User: The target is a DUF3791 domain-containing protein from Coriobacteriia.

Target sequence: MTERTAREIDFSVFLIHRVAESWRKTPSETFRLLDDANIVSEYIVPFYDVLHTLGEERLVNDITELAKKRGVTL

Starting nanobody, numbered sequentially: QVQLQESGGGLVQPGGSLRLSCAASGFTIGEHSMYWVRQAPEKGLEWVSTIRKGGGRAYYKDSVKGRFTVSRDNAKNTLYLQMNSLKPEDAAQYYCAAFFLEGDDLTFYRGQGTQVTVSS

Folding the sequences together gives this model.
């Protein structure tokens, strides 16, 4: 894997960790909640190339609101 | 140990077809959502397709819808990407990938990739 591809793949992992910090949950628990709500597969992975331009705090807030709309209890 | 091994890349003319394979070992492929991503020279990594864990619902980047089909064969533990009507803009290194948890360590793991080249 080239160095330039490593950072872009890692953005999805980075974002999930920042969501976990905001929710005061483990990364593992947060990933399971997001994945079961189809947020990882429908939002985070498909759009990470655009998402990394949007500022971390906005992204965490948007993901949190989407999770709540999809029934994730925080 | 988890491994993903992509194959099936090559050189094709515009309009041609290729079928990529992703052989998985160390886990059961149907228990993870699987992704195809690609990277062209001097470009960032680009999502191409997803097949969801369990029921296997498939999703595609708009620019490949109708031309690419993701599928898997659980008996062979192998993911596929059928690529038809290939265009020069599809030329890239293609990777299969998935998220893995080792305790609380989350990684987005991919194989070494396979090169797709579309000659003009």
């Amino acid at each position: 894997m080239t160095e330039r591809t490593a950072r872009e793949i890692d953005f999805s992992v980075f974002l999930i960790h920042r969501v976990a910090e905001s929710w005061r949950k483990t990364p593992s628990e947060t990933f399971r909640l997001l994945d079961d709500a189809n947020i990882v597969s429908e939002y985070i992975v498909p759009f990470y190339d655009v998402l990394h331009t949007l500022g971390e705090e906005r992204l965490v807030n948007d993901i949190t609101e989407l999770a709540k709309k999809r029934g994730v209890t925080l | 140990q988890v491994q993903l091994q992509e194959s099936g890349g090559g050189l094709v003319q515009p309009g041609g077809s290729l079928r990529l394979s992703c052989a998985a070992s160390g886990f059961t492929i149907g228990e993870h959502s699987m992704y195809w991503v690609r990277q062209a020279p001097e470009k960032g990594l680009e999502w191409v397709s997803t097949i969801r864990k369990g029921g296997g619902r498939a999703y595609y980047k708009d620019s490949v819808k109708g031309r690419f089909t993701v599928s898997r064969d659980n008996a062979k533990n192998t993911l596929y990407l059928q690529m038809n009507s290939l265009k020069p803009e599809d030329a890239a290194q293609y990777y299969c990938a998935a998220f893995f948890l080792e305790g609380d360590d989350l990684t987005f793991y991919r194989g070494q990739g396979t090169q797709v080249t579309v000659s003009s």

All structures and effects here are computed predictions, with no experimental confirmation.

The first step is F108L, in the binder's CDR3, where Phe108 rests against target Ile9. Is it expected to enhance or reduce affinity?

Expert: It is expected to do neither, so the start remains the running best. Leu108 still meets target Ile9, although binder Phe99 loses touch with target Ile16. The aromatic ring seems dispensable here.

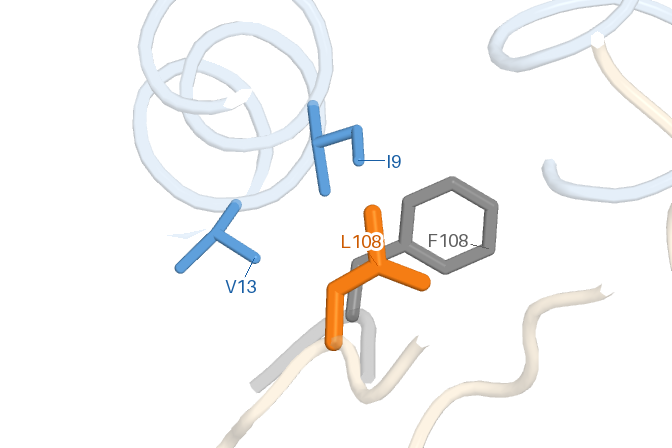
F108L beside target Ile9 and Val13, with the old side chain gray, the new one orange and target residues blue. Here and below, any dashes link polar atoms that lie close in one sampled model; the text goes by what most predictions agree on, which may be fewer bonds.

User: Binder Leu101, in CDR3, lies against target Ser28, Phe31 and Arg32. Evaluate the effect of L101P on affinity.

Expert: Predicted affinity increases, and L101P enters the running best. Pro101 keeps all three partners. Binder Gly103 gains a backbone hydrogen bond to target Ser28, and binder Tyr35 and Arg52 both bond to target Ser41, though binder Leu45 loses its bond to target Tyr48. Proline may steady the loop in a suitable shape.

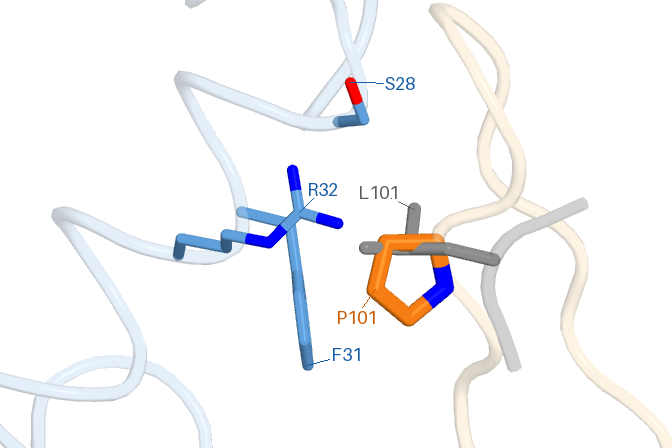
L101P with target Ser28, Phe31 and Arg32.

User: Binder Thr50, in CDR2, only grazes target Ser41. Is T50I likely to hurt the interaction?

Expert: No, the predicted interaction stays about the same, and Thr50 is kept. Ile50 sits against target Ser41, but binder Tyr35 and Arg52 lose their hydrogen bonds to that serine. The gains and losses may cancel.

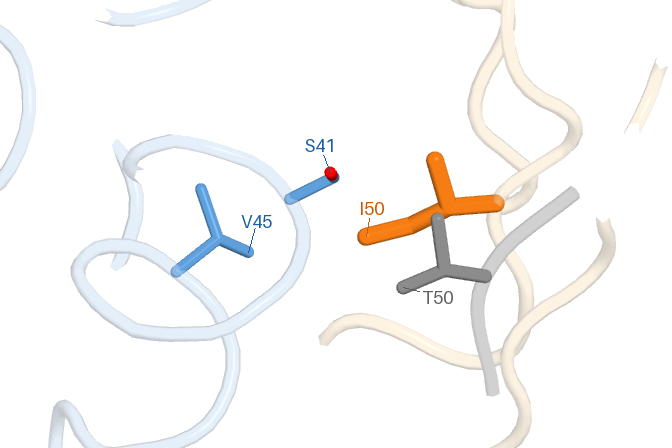
T50I with target Ser41 and Val45.

User: Binder Tyr35, in CDR1, hydrogen-bonds to target Ser41 and leans on target Val45. Should Y35R enhance or reduce affinity?

Expert: It is expected to reduce it, so Tyr35 stays. Arg35 keeps both contacts, while binder Arg52 loses its bond to target Ser41. An aromatic ring probably suits the nonpolar target Val45 better than a flexible, charged chain does.

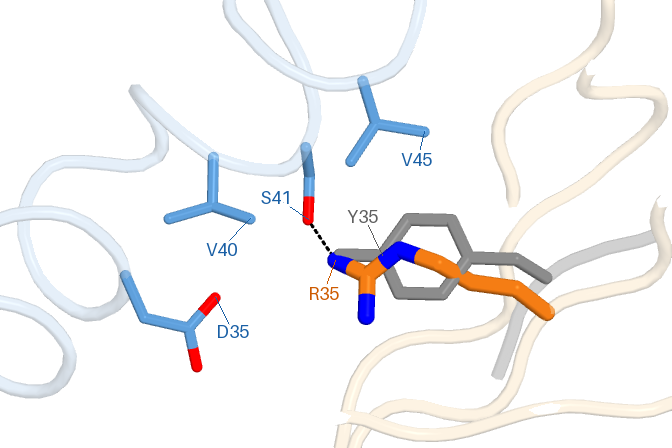
Y35R with target Asp35, Val40, Ser41 and Val45.

User: Binder Arg52, in CDR2, forms a salt bridge with target Asp35 and hydrogen-bonds to its backbone and to target Asn38 and Ser41. Evaluate the effect of R52D.

Expert: Modelled affinity decreases, and the mutation is dropped. Asp52 only brushes target Asn38 and Ser41. It is probably too short to sustain the polar network, and it brings negative charge toward an acidic patch.

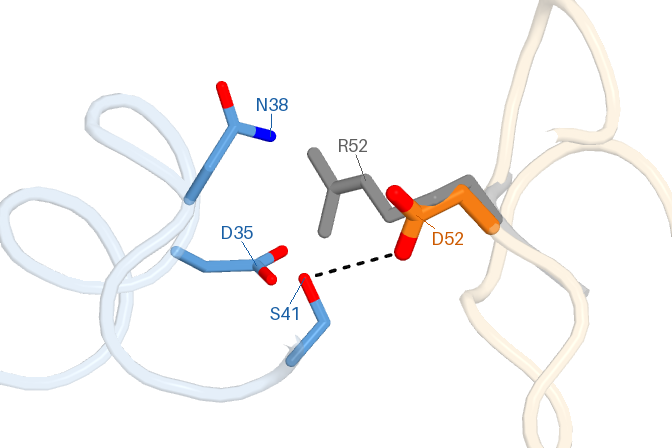
R52D with target Asp35, Asn38 and Ser41.

User: In the binder's CDR3, Asp105 skims target Ser28, and Leu106 nestles against target Ile16 and Phe31. Are D105F and L106Y together likely to hurt?

Expert: Yes, they are predicted to hurt badly, and neither is kept. The binder has no reliable placement, so its new contacts are unknown. Two bulky rings may crowd the loop, but their effects cannot be separated.

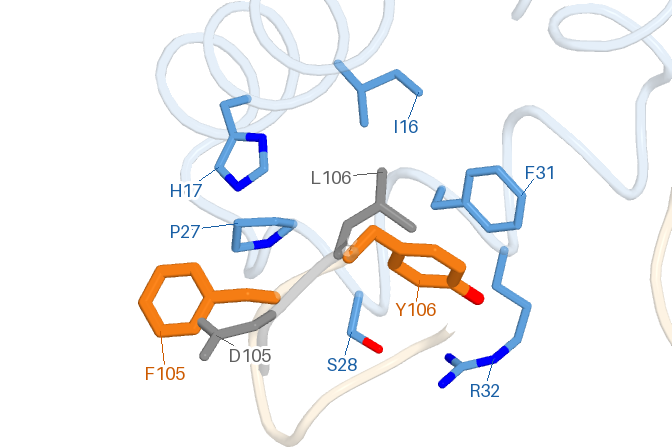
D105F and L106Y with target Ile16, His17, Pro27, Ser28, Phe31 and Arg32.

User: Binder Lys53, in CDR2, forms salt bridges with target Asp35 and Asp36. Binder Asp104, in CDR3, touches target Thr26 and shares a backbone hydrogen bond with target Ser28. Is K53G with D104N expected to enhance or reduce affinity?

Expert: The pair is expected to reduce it and is discarded. Asn104 preserves the old contacts, whereas Gly53 makes no lasting contact. The missing salt bridges are the likelier cause, though neither mutation is tested alone.

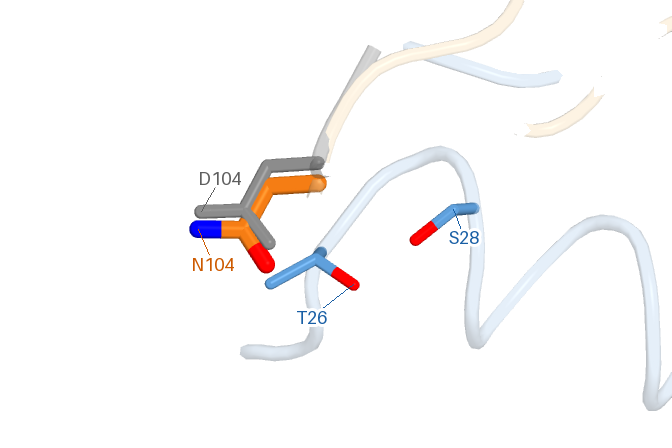
D104N with target Thr26 and Ser28.

User: Binder Gly103, in CDR3, bonds to target Ser28 through its backbone. Evaluate the effect of G103E.

Expert: No discernible effect on affinity is predicted, so Gly103 stays. Glu103 keeps the bond, and binder Asp105 gains one to target His17. The backbone seems to matter more here than the side chain.

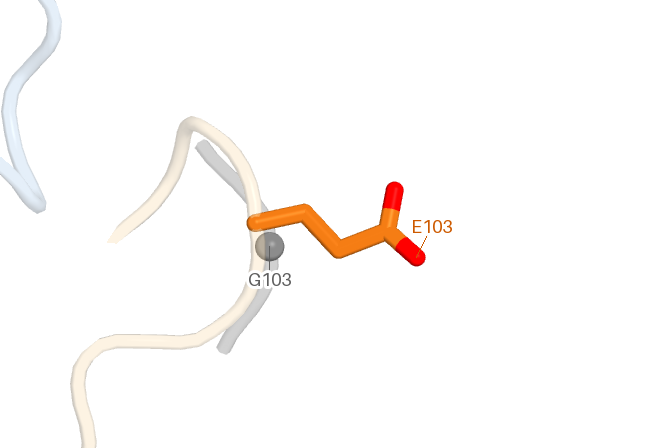
G103E, with no target residue near enough to be drawn.

User: Binder Pro101 sits against target Ser28, Phe31 and Arg32. Is P101K likely to hurt?

Expert: Yes, it is predicted to hurt, and Pro101 remains. Of those partners, Lys101 keeps only target Ser28. A long, positive side chain probably fits poorly beside target Phe31 and Arg32.

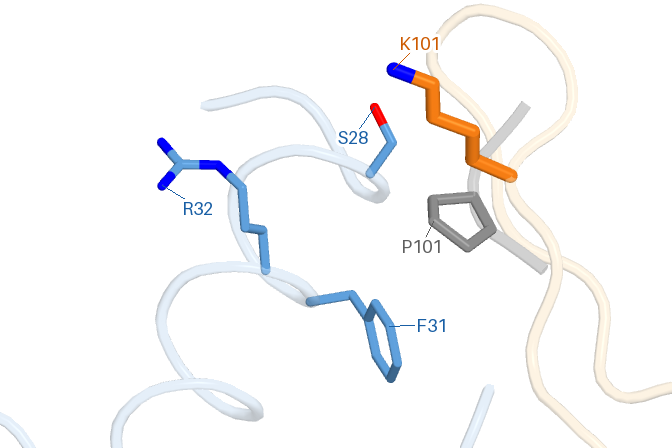
P101K with target Ser28, Phe31 and Arg32.

User: Binder Arg52 still engages target Asp35, Asn38 and Ser41. Is R52S expected to enhance or reduce affinity?

Expert: It is expected to reduce it, so Arg52 stays. Ser52 hardly reaches target Asn38 and Ser41, and the salt bridge is gone. Since neutral serine also fares worse, charge repulsion is unlikely to explain R52D fully. Arginine's reach and positive charge appear to matter.

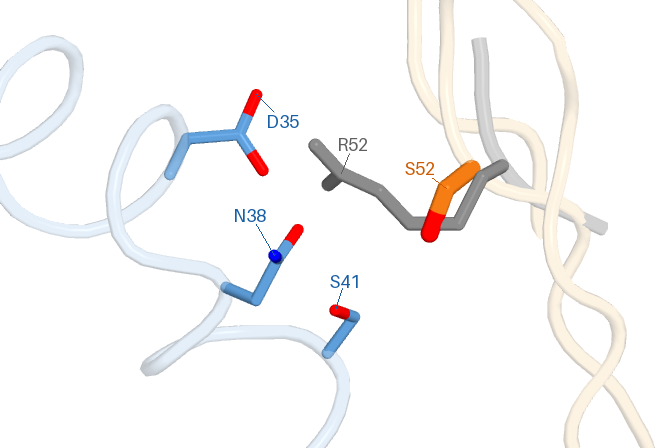
R52S with target Asp35, Asn38 and Ser41.

User: Binder Ser33, in CDR1, lightly touches target Asp35 and Ser41, and binder Phe108 now just grazes target Val13. Evaluate S33N together with F108V.

Expert: Computed affinity shows no discernible change, and the running best stands. Val108 settles against target Val13, and Asn33 hydrogen-bonds to target Asp35. However, binder Arg52 loses its salt bridge and hydrogen bond to that aspartate, which may offset the gains.

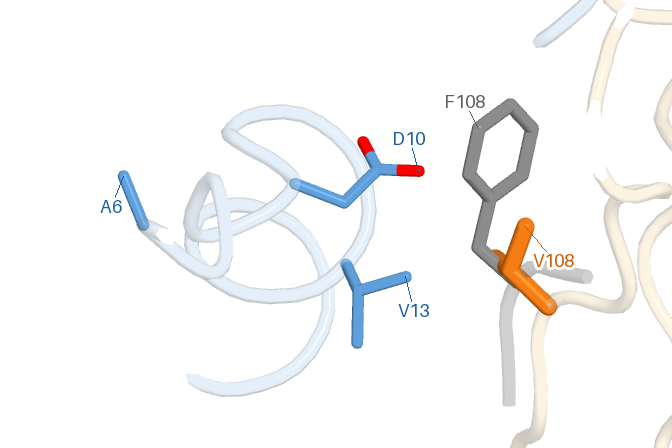
F108V with target Ala6, Asp10 and Val13.

User: Binder Tyr59, in CDR2, lies along target Glu42 and hydrogen-bonds to it. Is Y59N likely to hurt?

Expert: No, the modelled interaction is about the same, and Tyr59 is retained. Asn59 makes only faint contact with target Ser41 and Glu42, suggesting that the tyrosine's bond contributes little.

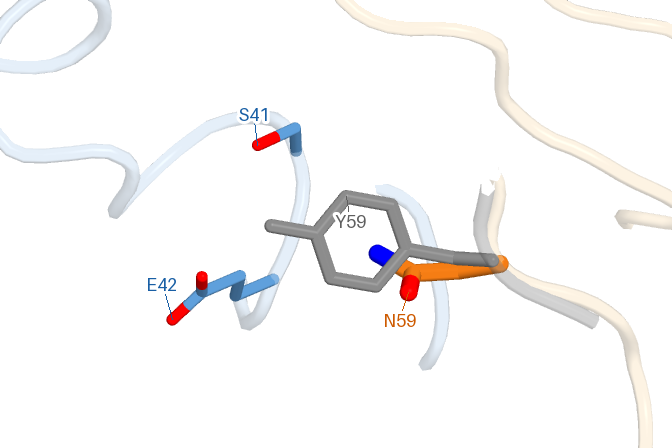
Y59N with target Ser41 and Glu42.

User: Binder Thr50 still has only marginal contact with target Ser41. Is T50D expected to enhance or reduce affinity?

Expert: It is expected to reduce it sharply and is dropped. No trustworthy binding arrangement emerges, so contacts cannot explain the loss. Because threonine and isoleucine are both tolerated, the cost may lie in burying a negative charge near an acidic surface.

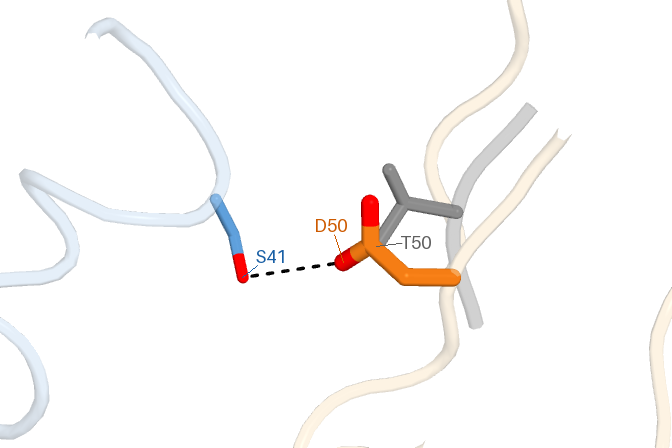
T50D with target Ser41.

User: Binder Phe108 scarcely reaches target Val13. Evaluate the effect of F108V alone.

Expert: Predicted affinity increases, and F108V joins L101P in the running best. Val108 fits against target Val13, and binder Leu45 regains its backbone hydrogen bond to target Tyr48. Compact, branched valine may suit this helix better than phenylalanine or leucine, although leucine was tried before L101P. The comparison also suggests that S33N masks this benefit in the paired step.

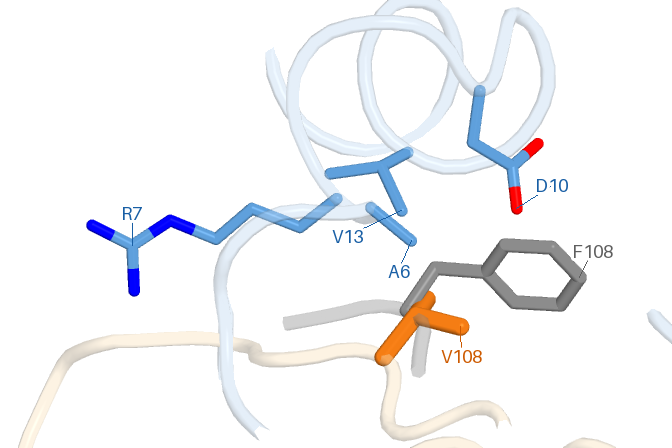
F108V with target Ala6, Arg7, Asp10 and Val13.

User: Binder Asp105 now skims target His17, Pro27 and Ser28, while binder Leu106 presses on target Ile16, Pro27 and Phe31. Are D105L and L106Y together likely to hurt?

Expert: Yes, a large loss is predicted, and both are discarded. The binder cannot be placed with confidence. Both damaging pairs at these positions contain L106Y, hinting that tyrosine is too large, but both also remove Asp105, so the cause remains open.

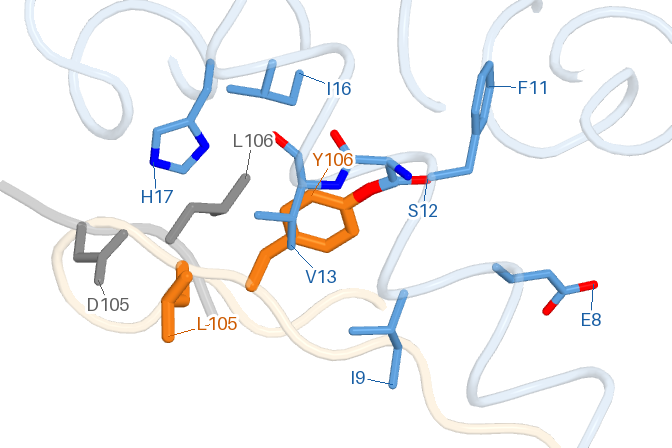
D105L and L106Y with target residues including Ile9, Ser12, Val13, Ile16 and His17.

User: Binder Tyr35 contacts target Ser41 and Val45, and binder Arg52 bonds to target Asp35, Asn38 and Ser41. Is Y35W with R52Y expected to enhance or reduce affinity?

Expert: The pair is expected to reduce it greatly and is not kept. The modelled complex is too uncertain to read. Losing arginine's network while adding bulk is a plausible cause, consistent with the other Arg52 replacements, but each mutation's share is unknown.

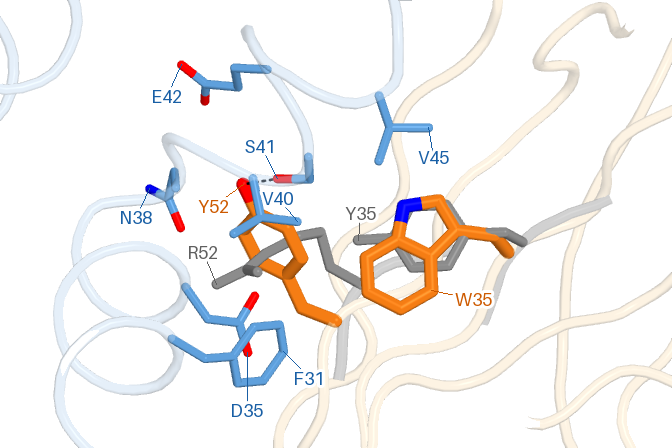
Y35W and R52Y with target residues including Asp35, Asn38, Ser41 and Val45.

User: Binder Pro101 meets target Ser28, Phe31 and Arg32, and binder Leu106 meets target Ile16, Pro27 and Phe31. Evaluate P101A together with L106V.

Expert: Predicted affinity increases, and both enter the running best. Ala101 keeps only target Ser28, and Val106 only target Phe31, but the binder shifts. Its Tyr35 reaches target Ile9, its Val37 meets target Ala6, and its Trp47 gains a backbone hydrogen bond to target Glu8. Some contacts go, including binder Phe99 with target Val45. Smaller CDR3 side chains may let the framework settle against the target's N-terminal region, though neither mutation can be credited alone.

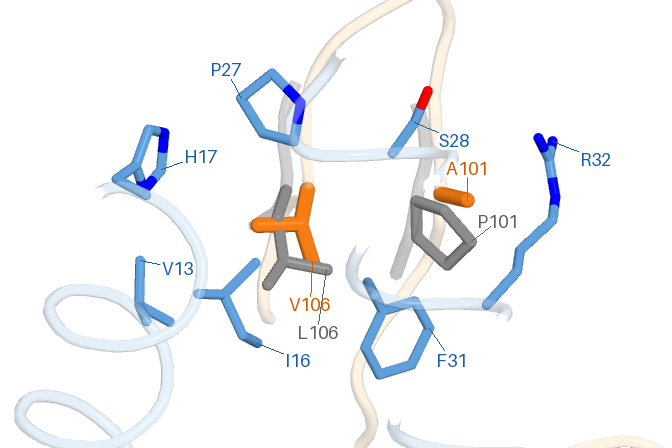
P101A and L106V with target residues including Ile16, Pro27, Ser28, Phe31 and Arg32.

User: Binder Lys53 forms salt bridges with target Asp35 and Asp36. Is K53R likely to hurt?

Expert: Yes, it is predicted to hurt, so Lys53 stays. Arg53 keeps both bridges, but the binder shifts again and loses the newly gained contacts with target Ala6, Glu8 and Ile9. The larger charged group may require a less favorable placement.

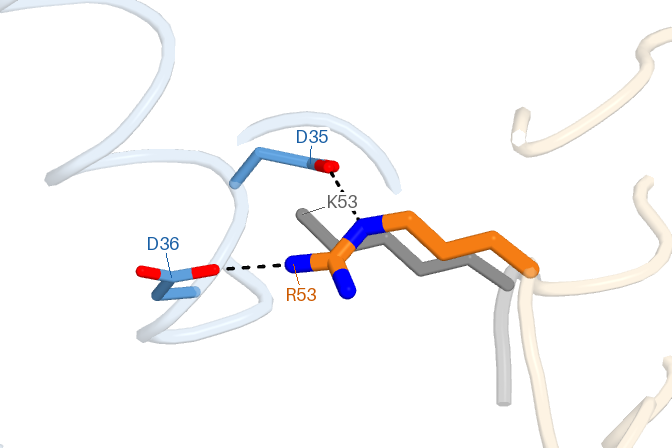
K53R with target Asp35 and Asp36.

User: Which design is best overall?

Expert: The design carrying L101A, L106V and F108V relative to the start. It is predicted to bind far better, with a confidently modelled interface.

Its sequence: QVQLQESGGGLVQPGGSLRLSCAASGFTIGEHSMYWVRQAPEKGLEWVSTIRKGGGRAYYKDSVKGRFTVSRDNAKNTLYLQMNSLKPEDAAQYYCAAFFAEGDDVTVYRGQGTQVTVSS

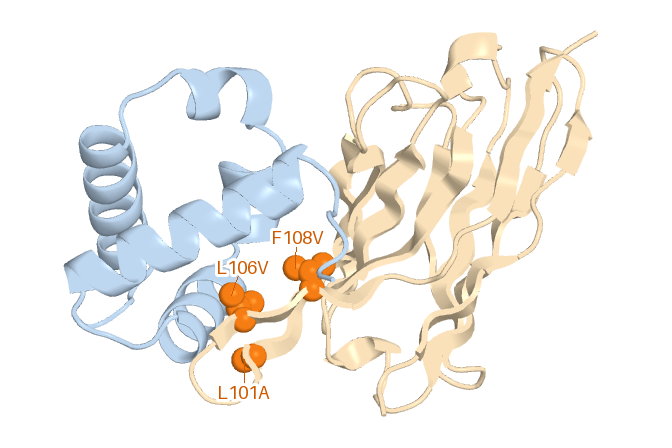
The whole final complex, with the target pale blue, the binder pale orange and side chains that differ from the start as orange spheres.

User: What does this target want from a binder?

Expert: The predictions favor positive CDR2 residues facing the target's acidic patch: binder Arg52 for target Asp35, Asn38 and Ser41, and binder Lys53 for target Asp35 and Asp36. Aromatics cover the nonpolar helix surfaces, with binder Tyr35 on target Ile9 and Val45, binder Trp47 on target Val45 and Pro46, and binder Phe99 among target Ile9, Val13, Phe31 and Val40. Trp47 and Phe99 are never varied, so their importance is inferred from contacts.

Elsewhere in the binder's CDR3, the predictions favor compact nonpolar side chains, namely alanine at 101 paired with valine at 106, and valine at 108. The backbone at 103 and 104 bonds to target Ser28. The predictions argue against aspartate at binder position 50, arginine at 35 or 53, lysine at 101, replacing Arg52, and pairing tyrosine at 106 with a large hydrophobic residue at 105.